Designing a minibinder against a Sphingobacterium DUF4269 protein

How does a small helical protein grip a surface that mixes greasy side chains, exposed backbone and charged groups? Nonpolar patches favor being covered, while polar groups give up water at a cost unless they find a suitable partner. This site on a DUF4269 domain-containing protein from Sphingobacterium poses that problem to a 65-residue minibinder.

Target sequence: MHLPNFEDIAYLQSGSPLQQQAYAILRDFRVMEILQDFNPILIGTIPLDIAIANSDLDIACEVYDLQLFADHVAKHFARFNAYQFNRKWIREKEVGIVNFILMGIPVELYGEGRPVPEQYGYRHLVVEAKLLASGGEGLKREVIRLKEQGLKTEPAFAQALNLEGDPYENILLLV

Starting binder sequence: NEEERAEKLYNMLSVLYLLMEKGDEGAAKRQQKKIMKKQGLTPDEAEKAIKDFLKEQEEKEEEDQ

Backbone model:
């Protein structure tokens, strides 16, 4: 089972048109370089090639000092449309969520105080990539269809795979 | 609707495959029973479906070489 190196966006260059567009935008605006001190990893539907209309660039970051993160991202990204920084409590941790629009594509930065490979977003990316690799185009098409009907990504995988229980927790039991 | 049934089988086999790679024998056995029940397969039919699926995964890996 062959997965791309998700820690490096280079795999996007040989991907779908949307993946190639994402690569060009991240490169041209130096997004990953600007975030390098926070160990950024692109996650979500674009790395998996299952994005639908209104695709987002989701970037997971390792952030222990939310004020430091807020100041840094504001310095570099506040000039972009719809820029917002929000603190939220997710799974009993305070996280930073940054939203802005870059070249017409919504971007979300997610800052949580743990290594990115331990974050739910990354763990979901890996298991979903493994499932797509083994399930092939049939699984991919069904997940996309369910998302177009309004399901979020993990619920769509759970329904396509007939997984019971909480999709966000139980899909992680497969690795 | 035979296509839908085949896709569901294939998806359930993908789950089984990951559980086998993880080495979770208990979960893999439960998944195999679920496949048999949901798809109406005999043990021999399930064994063949699993063998065919594993062969396809090996061929995919060889093509990625």
């Amino acid at each position: 089972m062959h997965l791309p190196n998700f820690e490096d966006i280079a795999y996007l260059q040989s991907g779908s048109p949307l993946q190639q567009q994402a690569y060009a935008i991240l490169r041209d605006f130096r997004v990953m370089e600007i975030l390098q001190d926070f160990n950024p990893i692109l996650i979500g539907t674009i790395p998996l090639d299952i994005a639908i209309a209104n695709s987002d660039l989701d970037i997971a970051c390792e952030v222990y000092d939310l004020q430091l993160f807020a100041d840094h991202v504001a310095k570099h990204f506040a000039r972009f449309n719809a820029y917002q920084f929000n603190r939220k409590w997710i799974r009993e941790k305070e996280v930073g969520i940054v939203n802005f629009i870059l070249m017409g594509i919504p971007v979300e930065l997610y800052g949580e105080g743990r290594p990115v490979p331990e974050q739910y977003g990354y763990r979901h990316l890996v298991v979903e990539a493994k499932l797509l690799a083994s399930g092939g185009e049939g699984l991919k098409r069904e997940v996309i269809r369910l998302k177009e009907q309004g399901l979020k990504t993990e619920p769509a995988f759970a329904q396509a795979l007939n997984l019971e229980g909480d999709p966000y927790e139980n899909i992680l039991l497969l690795v | 609707n035979e296509e839908e049934r085949a896709e569901k089988l294939y998806n359930m086999l993908s789950v089984l495959y990951l559980l086998m790679e993880k080495g979770d024998e208990g979960a893999a056995k439960r998944q195999q029973k679920k496949i048999m029940k949901k798809q109406g397969l005999t043990p021999d039919e399930a064994e063949k479906a699993i063998k065919d699926f594993l062969k396809e995964q090996e061929e995919k890996e060889e093509e990625d070489q």

All structures and effects on binding here are computational predictions, not measurements. Each trial makes one or more swaps in the working design, meaning the best binder so far, and is compared with it.

Trial 1. Binder Lys38, in helix 2, only grazes target Asn162. Is swapping Lys38 to Thr deleterious to binding?

Result: Yes, it is predicted to be deleterious, and the swap is dropped. The variant cannot be placed reliably on the target. So faint a contact explains little, though β-branched threonine may suit the helix less well.

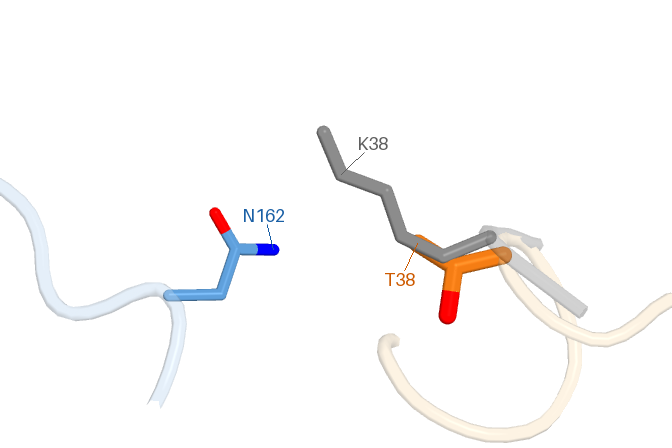
Binder Lys38 to Thr near target Asn162, with the old side chain gray, the new one orange and target residues blue. Each close-up shows one of several predicted models, with close polar atoms joined by dashes; the text counts only contacts that most of the models share.

Trial 2. Binder Glu21, in helix 1, makes marginal contact with target Met1. With Glu21 to Val, is binding increased, decreased or unchanged?

Result: Predicted binding is greatly decreased, so Glu21 stays. No dependable bound arrangement emerges. The old contact does not account for such a loss, but valine's weaker preference for helices could contribute.

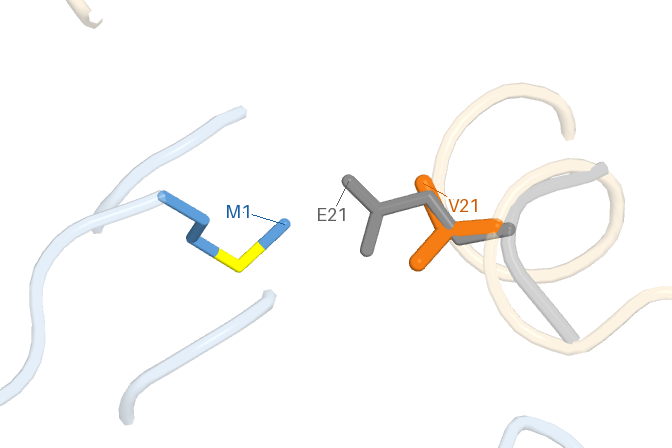
Binder Glu21 to Val near target Met1, overlaid on the earlier design's pose.

Trial 3. Binder Leu19, in helix 1, rests against target Leu174, and binder Phe53, in helix 3, against target Ser134. What do Leu19 to His and Phe53 to Leu together do to the strength of the complex?

Result: They greatly weaken the modelled complex, and neither is kept. The binder's placement becomes uncertain. Polar histidine may be a poor partner for leucine, but the two swaps cannot be judged separately.

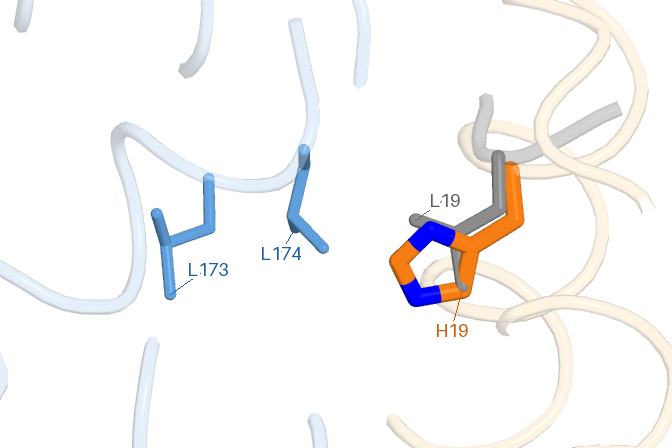
Binder Leu19 to His near target Leu173 and Leu174, overlaid on the earlier design's pose.

Trial 4. Binder Glu7, in helix 1, lies near target Glu142, which is also negatively charged. How does Glu7 to Gln change affinity?

Result: It raises predicted affinity greatly, and Gln7 enters the working design. Gln7 settles against target Gly138, and binder Asn11 gains a hydrogen bond to target Glu142. Glutamine has much the same shape without the charge, so it probably relieves repulsion and lets Glu142 engage the binder.

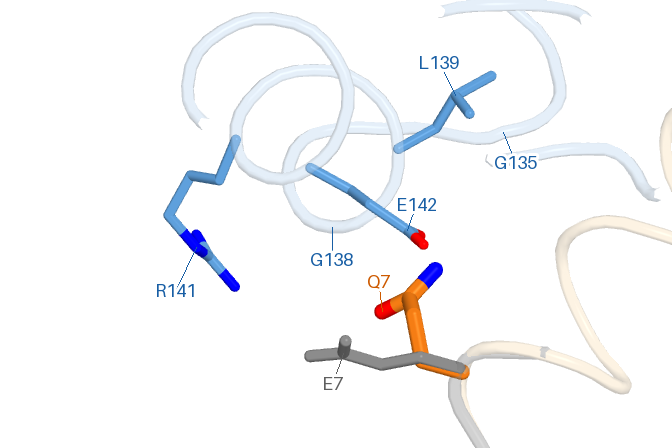
Binder Glu7 to Gln with target Gly138, Arg141 and Glu142.

Trial 5. In helix 3, binder Gln57 lies against target Ser134 and hydrogen-bonds to its backbone, while binder Asp64 touches target His2. How would Gln57 to Ser plus Asp64 to Ser change the interaction?

Result: The pair is expected to weaken it greatly and is discarded. Ser64 still touches His2, but Ser57 has no lasting contact, and binder Lys60 loses its bond to the backbone of target Ala133. Serine may be too short at 57, although this trial does not isolate that swap.

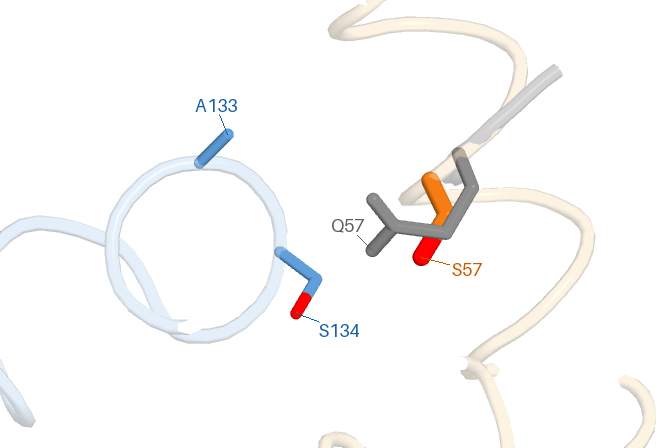
Binder Gln57 to Ser with target Ala133 and Ser134.

Trial 6. Binder Lys60, in helix 3, hydrogen-bonds to the backbone of target Ala133 and Ser134. Statement: Lys60 to Trp would impair recognition of the target. True?

Result: True, predicted recognition is severely impaired, so Lys60 stays. Trp60 finds no stable contact, and binder Ser14 loses a hydrogen bond to the backbone of target Gly135. Lysine's flexible, positive tip probably suits the carbonyls exposed near the end of this target helix in a way that a bulky ring cannot.

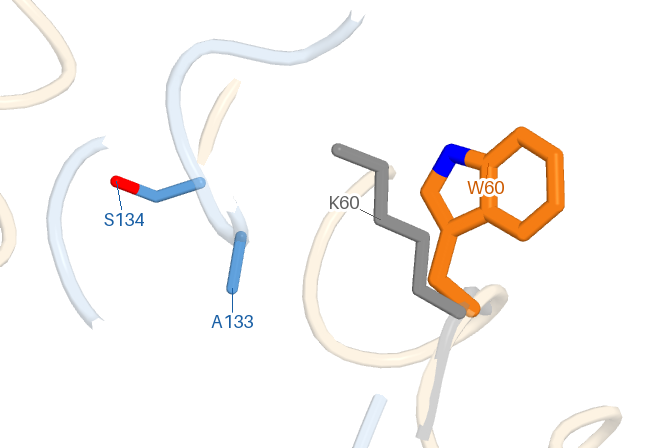
Binder Lys60 to Trp with target Ala133 and Ser134.

Trial 7. Binder Leu19 meets target Leu174 from within helix 1. Is Leu19 to Pro deleterious to binding?

Result: Yes, it is computed to be highly deleterious, and Leu19 remains. The variant has no convincing position on the target. Proline lacks the backbone NH used in helical hydrogen bonds, so it probably distorts the helix that carries much of the interface.

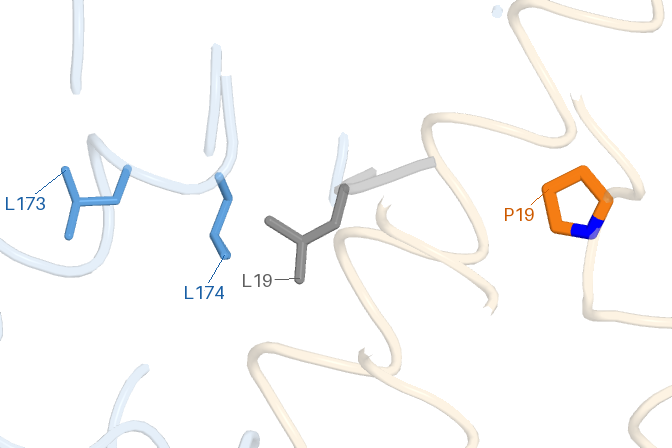
Binder Leu19 to Pro near target Leu173 and Leu174, overlaid on the earlier design's pose.

Trial 8. In helix 1, binder Ser14 touches target Ser134 and bonds to the backbone of target Gly135. Binder Lys22 touches target Val175 and bonds to the backbone of target Leu173. With Ser14 to Asn and Lys22 to Ala, is binding increased, decreased or unchanged?

Result: Predicted binding is essentially unchanged, and the pair is not adopted. Asn14 hydrogen-bonds to target Ser134 and the backbone of target Leu131. Ala22 keeps only the Val175 contact, and binder Leu18 parts from target Lys130. Gains may offset losses, or both swaps may matter little.

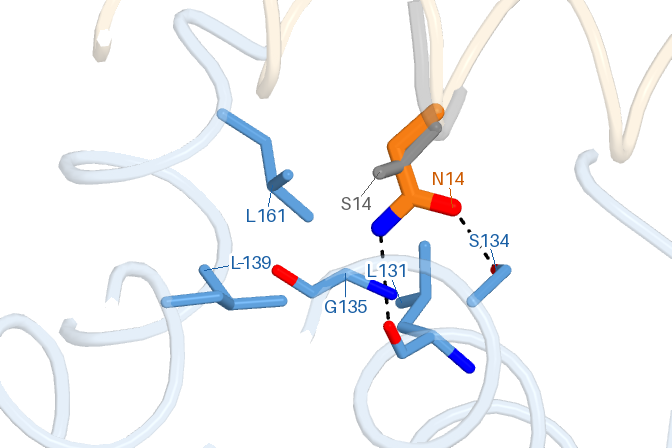
Binder Ser14 to Asn with target Leu131, Ser134 and Gly135.

Trial 9. Binder Tyr10, in helix 1, lies over target Gly135. What does Tyr10 to Asn do to the strength of the complex?

Result: It strengthens the modelled complex, and Asn10 is carried forward. Asn10 hydrogen-bonds to the Gly135 backbone, and binder Asn11 now nestles against target Ala160. Glycine leaves its backbone accessible, which may make a small amide a better partner than a large ring.

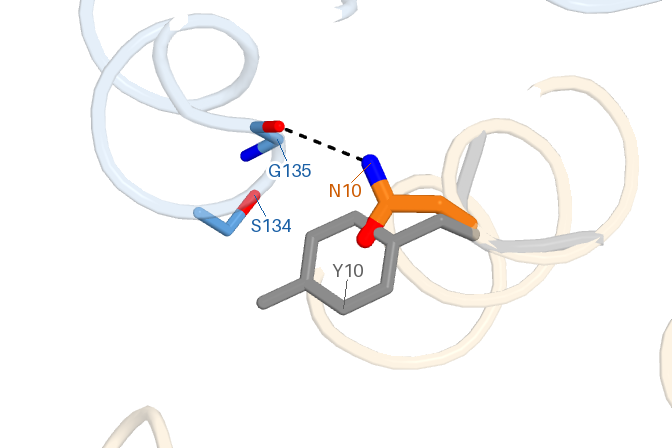
Binder Tyr10 to Asn with target Ser134 and Gly135.

Trial 10. Binder Phe53 leans on target Ser134. How does Phe53 to Asn change affinity?

Result: It lowers expected affinity, so Phe53 stays. Asn53 makes no consistent target contact, and binder Tyr17 also loses touch with Ser134. The phenyl ring may help position neighboring binder side chains, a job for which asparagine seems too small and polar.

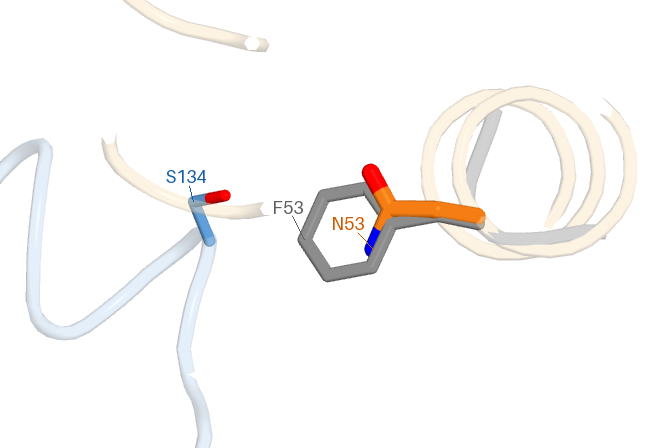
Binder Phe53 to Asn with target Ser134.

Trial 11. Binder Lys22 now hydrogen-bonds to the backbone of target Leu173 and Val175 and lies along Val175. How would Lys22 to Arg change the interaction?

Result: It is predicted to weaken it, and the swap is set aside. Arg22 retains those contacts and also touches target Leu174. The contacts do not explain the loss, a reminder that conserving charge need not conserve fit.

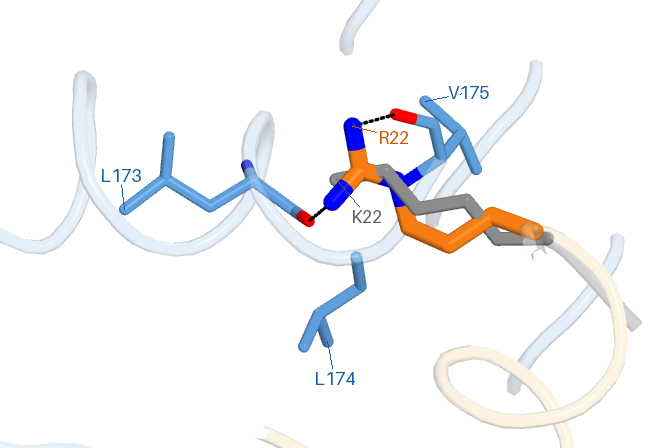
Binder Lys22 to Arg with target Leu173, Leu174 and Val175.

Trial 12. Binder Ser14 bonds to the backbone of target Gly135, and binder Asp64 touches target His2. Statement: Ser14 to Thr together with Asp64 to Ala would impair recognition. True?

Result: Not true; predicted recognition improves, and both swaps join the working design. Thr14 trades the hydrogen bond for packing against target Leu131, Ser134 and Gly135. Ala64 still touches His2, while binder Phe53 loses contact with Ser134. Threonine's extra methyl group may fill a small gap, but the gain belongs to the pair.

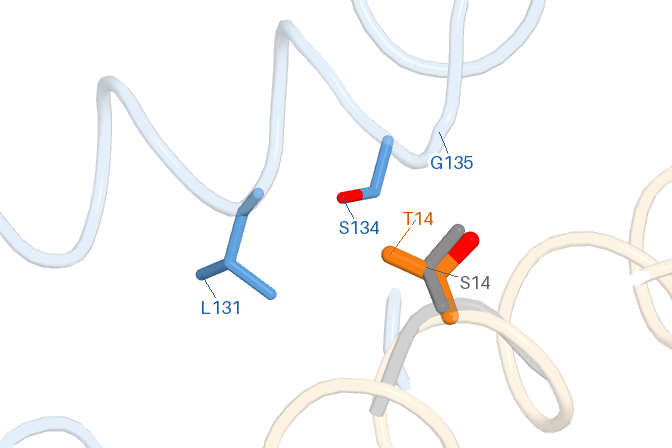
Binder Ser14 to Thr with target Leu131, Ser134 and Gly135.

Trial 13. Binder Leu19 still sits against target Leu174. Is Leu19 to Phe deleterious to binding?

Result: No, it is predicted to be about neutral, and the working design keeps leucine. Phe19 meets the same target residue, suggesting that an aromatic ring can supply this nonpolar contact without adding much.

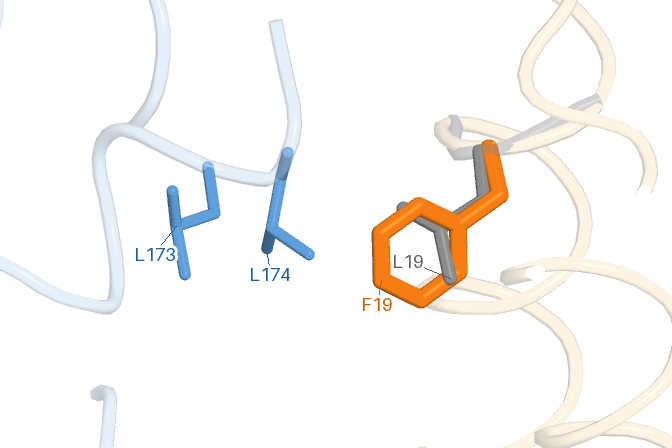
Binder Leu19 to Phe with target Leu173 and Leu174.

Trial 14. Binder Gln57 touches target Ser134 and hydrogen-bonds to its backbone. With Gln57 to Phe, is binding increased, decreased or unchanged?

Result: Computed binding is decreased, so Gln57 stays. Phe57 reaches Ser134 but cannot make the bond. Binder Lys60 also loses its bonds to target Ala133 and Ser134, and binder Glu61 no longer packs against target Met1. Together with the serine variant, this suggests that the position needs both reach and a polar tip.

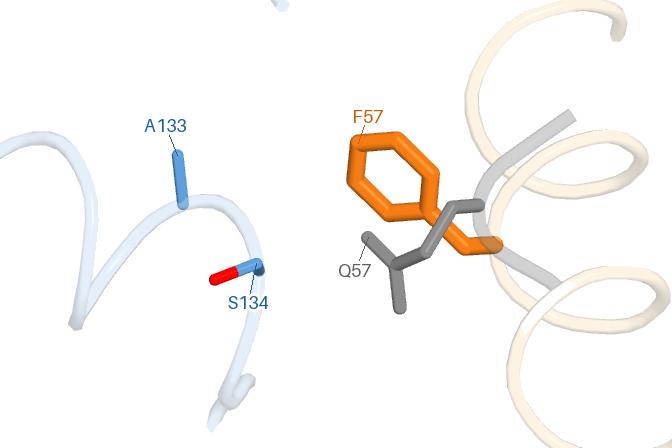
Binder Gln57 to Phe with target Ala133 and Ser134.

Trial 15. Binder Leu19 makes a nonpolar contact with target Leu174. What does Leu19 to Tyr do to the strength of the complex?

Result: Nothing notable in the prediction, so Leu19 is retained. Tyr19 touches Leu174, while binder Val15 loses contact with that residue. As with phenylalanine, there seems to be room for a large ring but no reward for it.

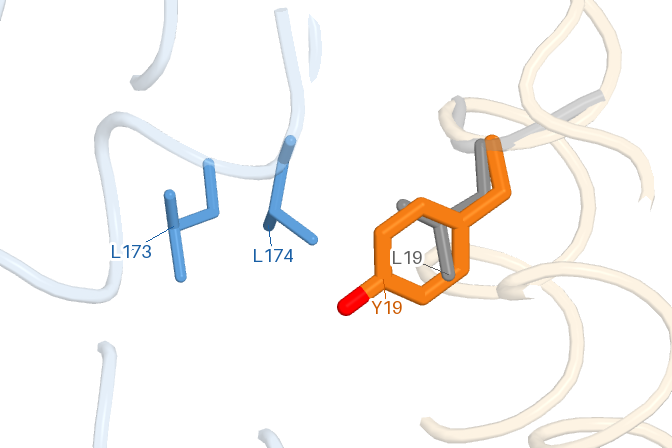
Binder Leu19 to Tyr with target Leu173 and Leu174.

Trial 16. Binder Thr14 fits against target Leu131, Ser134 and Gly135. How does Thr14 to Glu change affinity?

Result: It sharply lowers predicted affinity, and Thr14 stays. Glu14 touches Leu131 and Ser134 and hydrogen-bonds to Ser134 and the Gly135 backbone. However, binder Asn10 loses its own bond to Gly135, and binder Leu18 leaves target Lys130. Crowding a longer, charged side chain beside a leucine probably costs more than the new bonds repay.

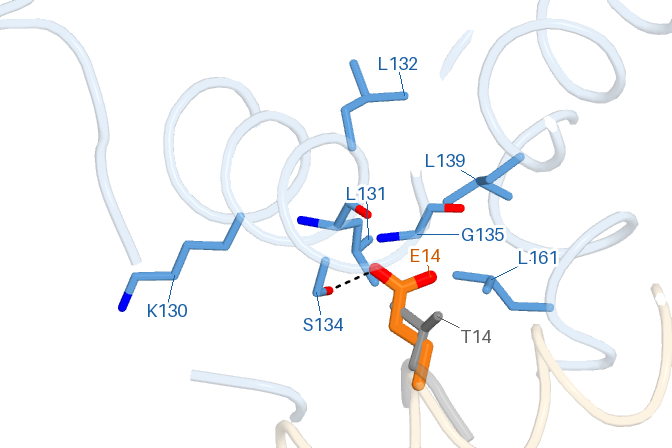
Binder Thr14 to Glu with target Lys130, Leu131, Ser134 and Gly135.

Trial 17. Binder Lys22 touches target Val175 and bonds to the backbone of target Leu173 and Val175. How would Lys22 to Ile change the interaction?

Result: It is expected to change little, and Lys22 remains. Ile22 gives up the hydrogen bonds and rests against target Leu174 and Val175. Nonpolar packing may compensate, or the bonds may be worth little, as the earlier alanine variant also suggests.

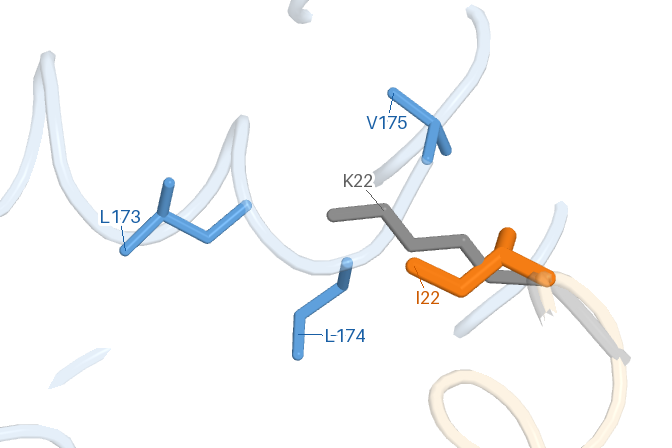
Binder Lys22 to Ile with target Leu173, Leu174 and Val175.

The best design overall comes from trial 12 and carries Glu7 to Gln, Tyr10 to Asn, Ser14 to Thr and Asp64 to Ala. It is predicted to bind far better than the start, and its interface is modelled with confidence.

Final binder sequence: NEEERAQKLNNMLTVLYLLMEKGDEGAAKRQQKKIMKKQGLTPDEAEKAIKDFLKEQEEKEEEAQ

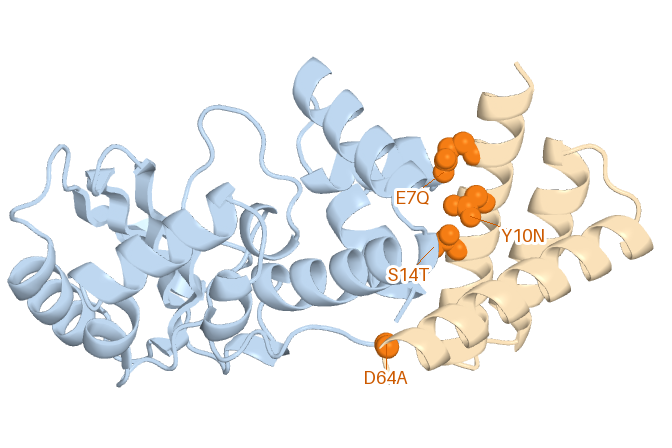
The final complex, with the target pale blue, the binder pale orange and side chains that differ from the start as orange spheres.

The predictions favor a binder whose helix 1 offers neutral, mostly compact side chains to the target around Gly135. That means glutamine at binder position 7 near target Glu142, asparagine at 10 for the Gly135 backbone, and threonine at 14, whose benefit appears only in a pairing with Ala64. Binder Asn11 bonds to target Glu142 and Ala160, and binder Val15 and Leu18 cover the target's leucine patch, though these positions are not varied. Binder position 19 accepts leucine, phenylalanine or tyrosine against target Leu174, and position 22 accepts lysine or isoleucine.

On helix 3, the predictions favor long hydrogen-bond donors, Gln57 and Lys60, reaching the target backbone around Ala133 and Ser134, with binder Phe53 as possible support. They argue against negative charge at binder positions 7 and 14, aromatic rings at 57 and 60, proline at 19, arginine at 22 and asparagine at 53. They also disfavor valine at 21 and threonine at 38, even though the original residues there hardly meet the target.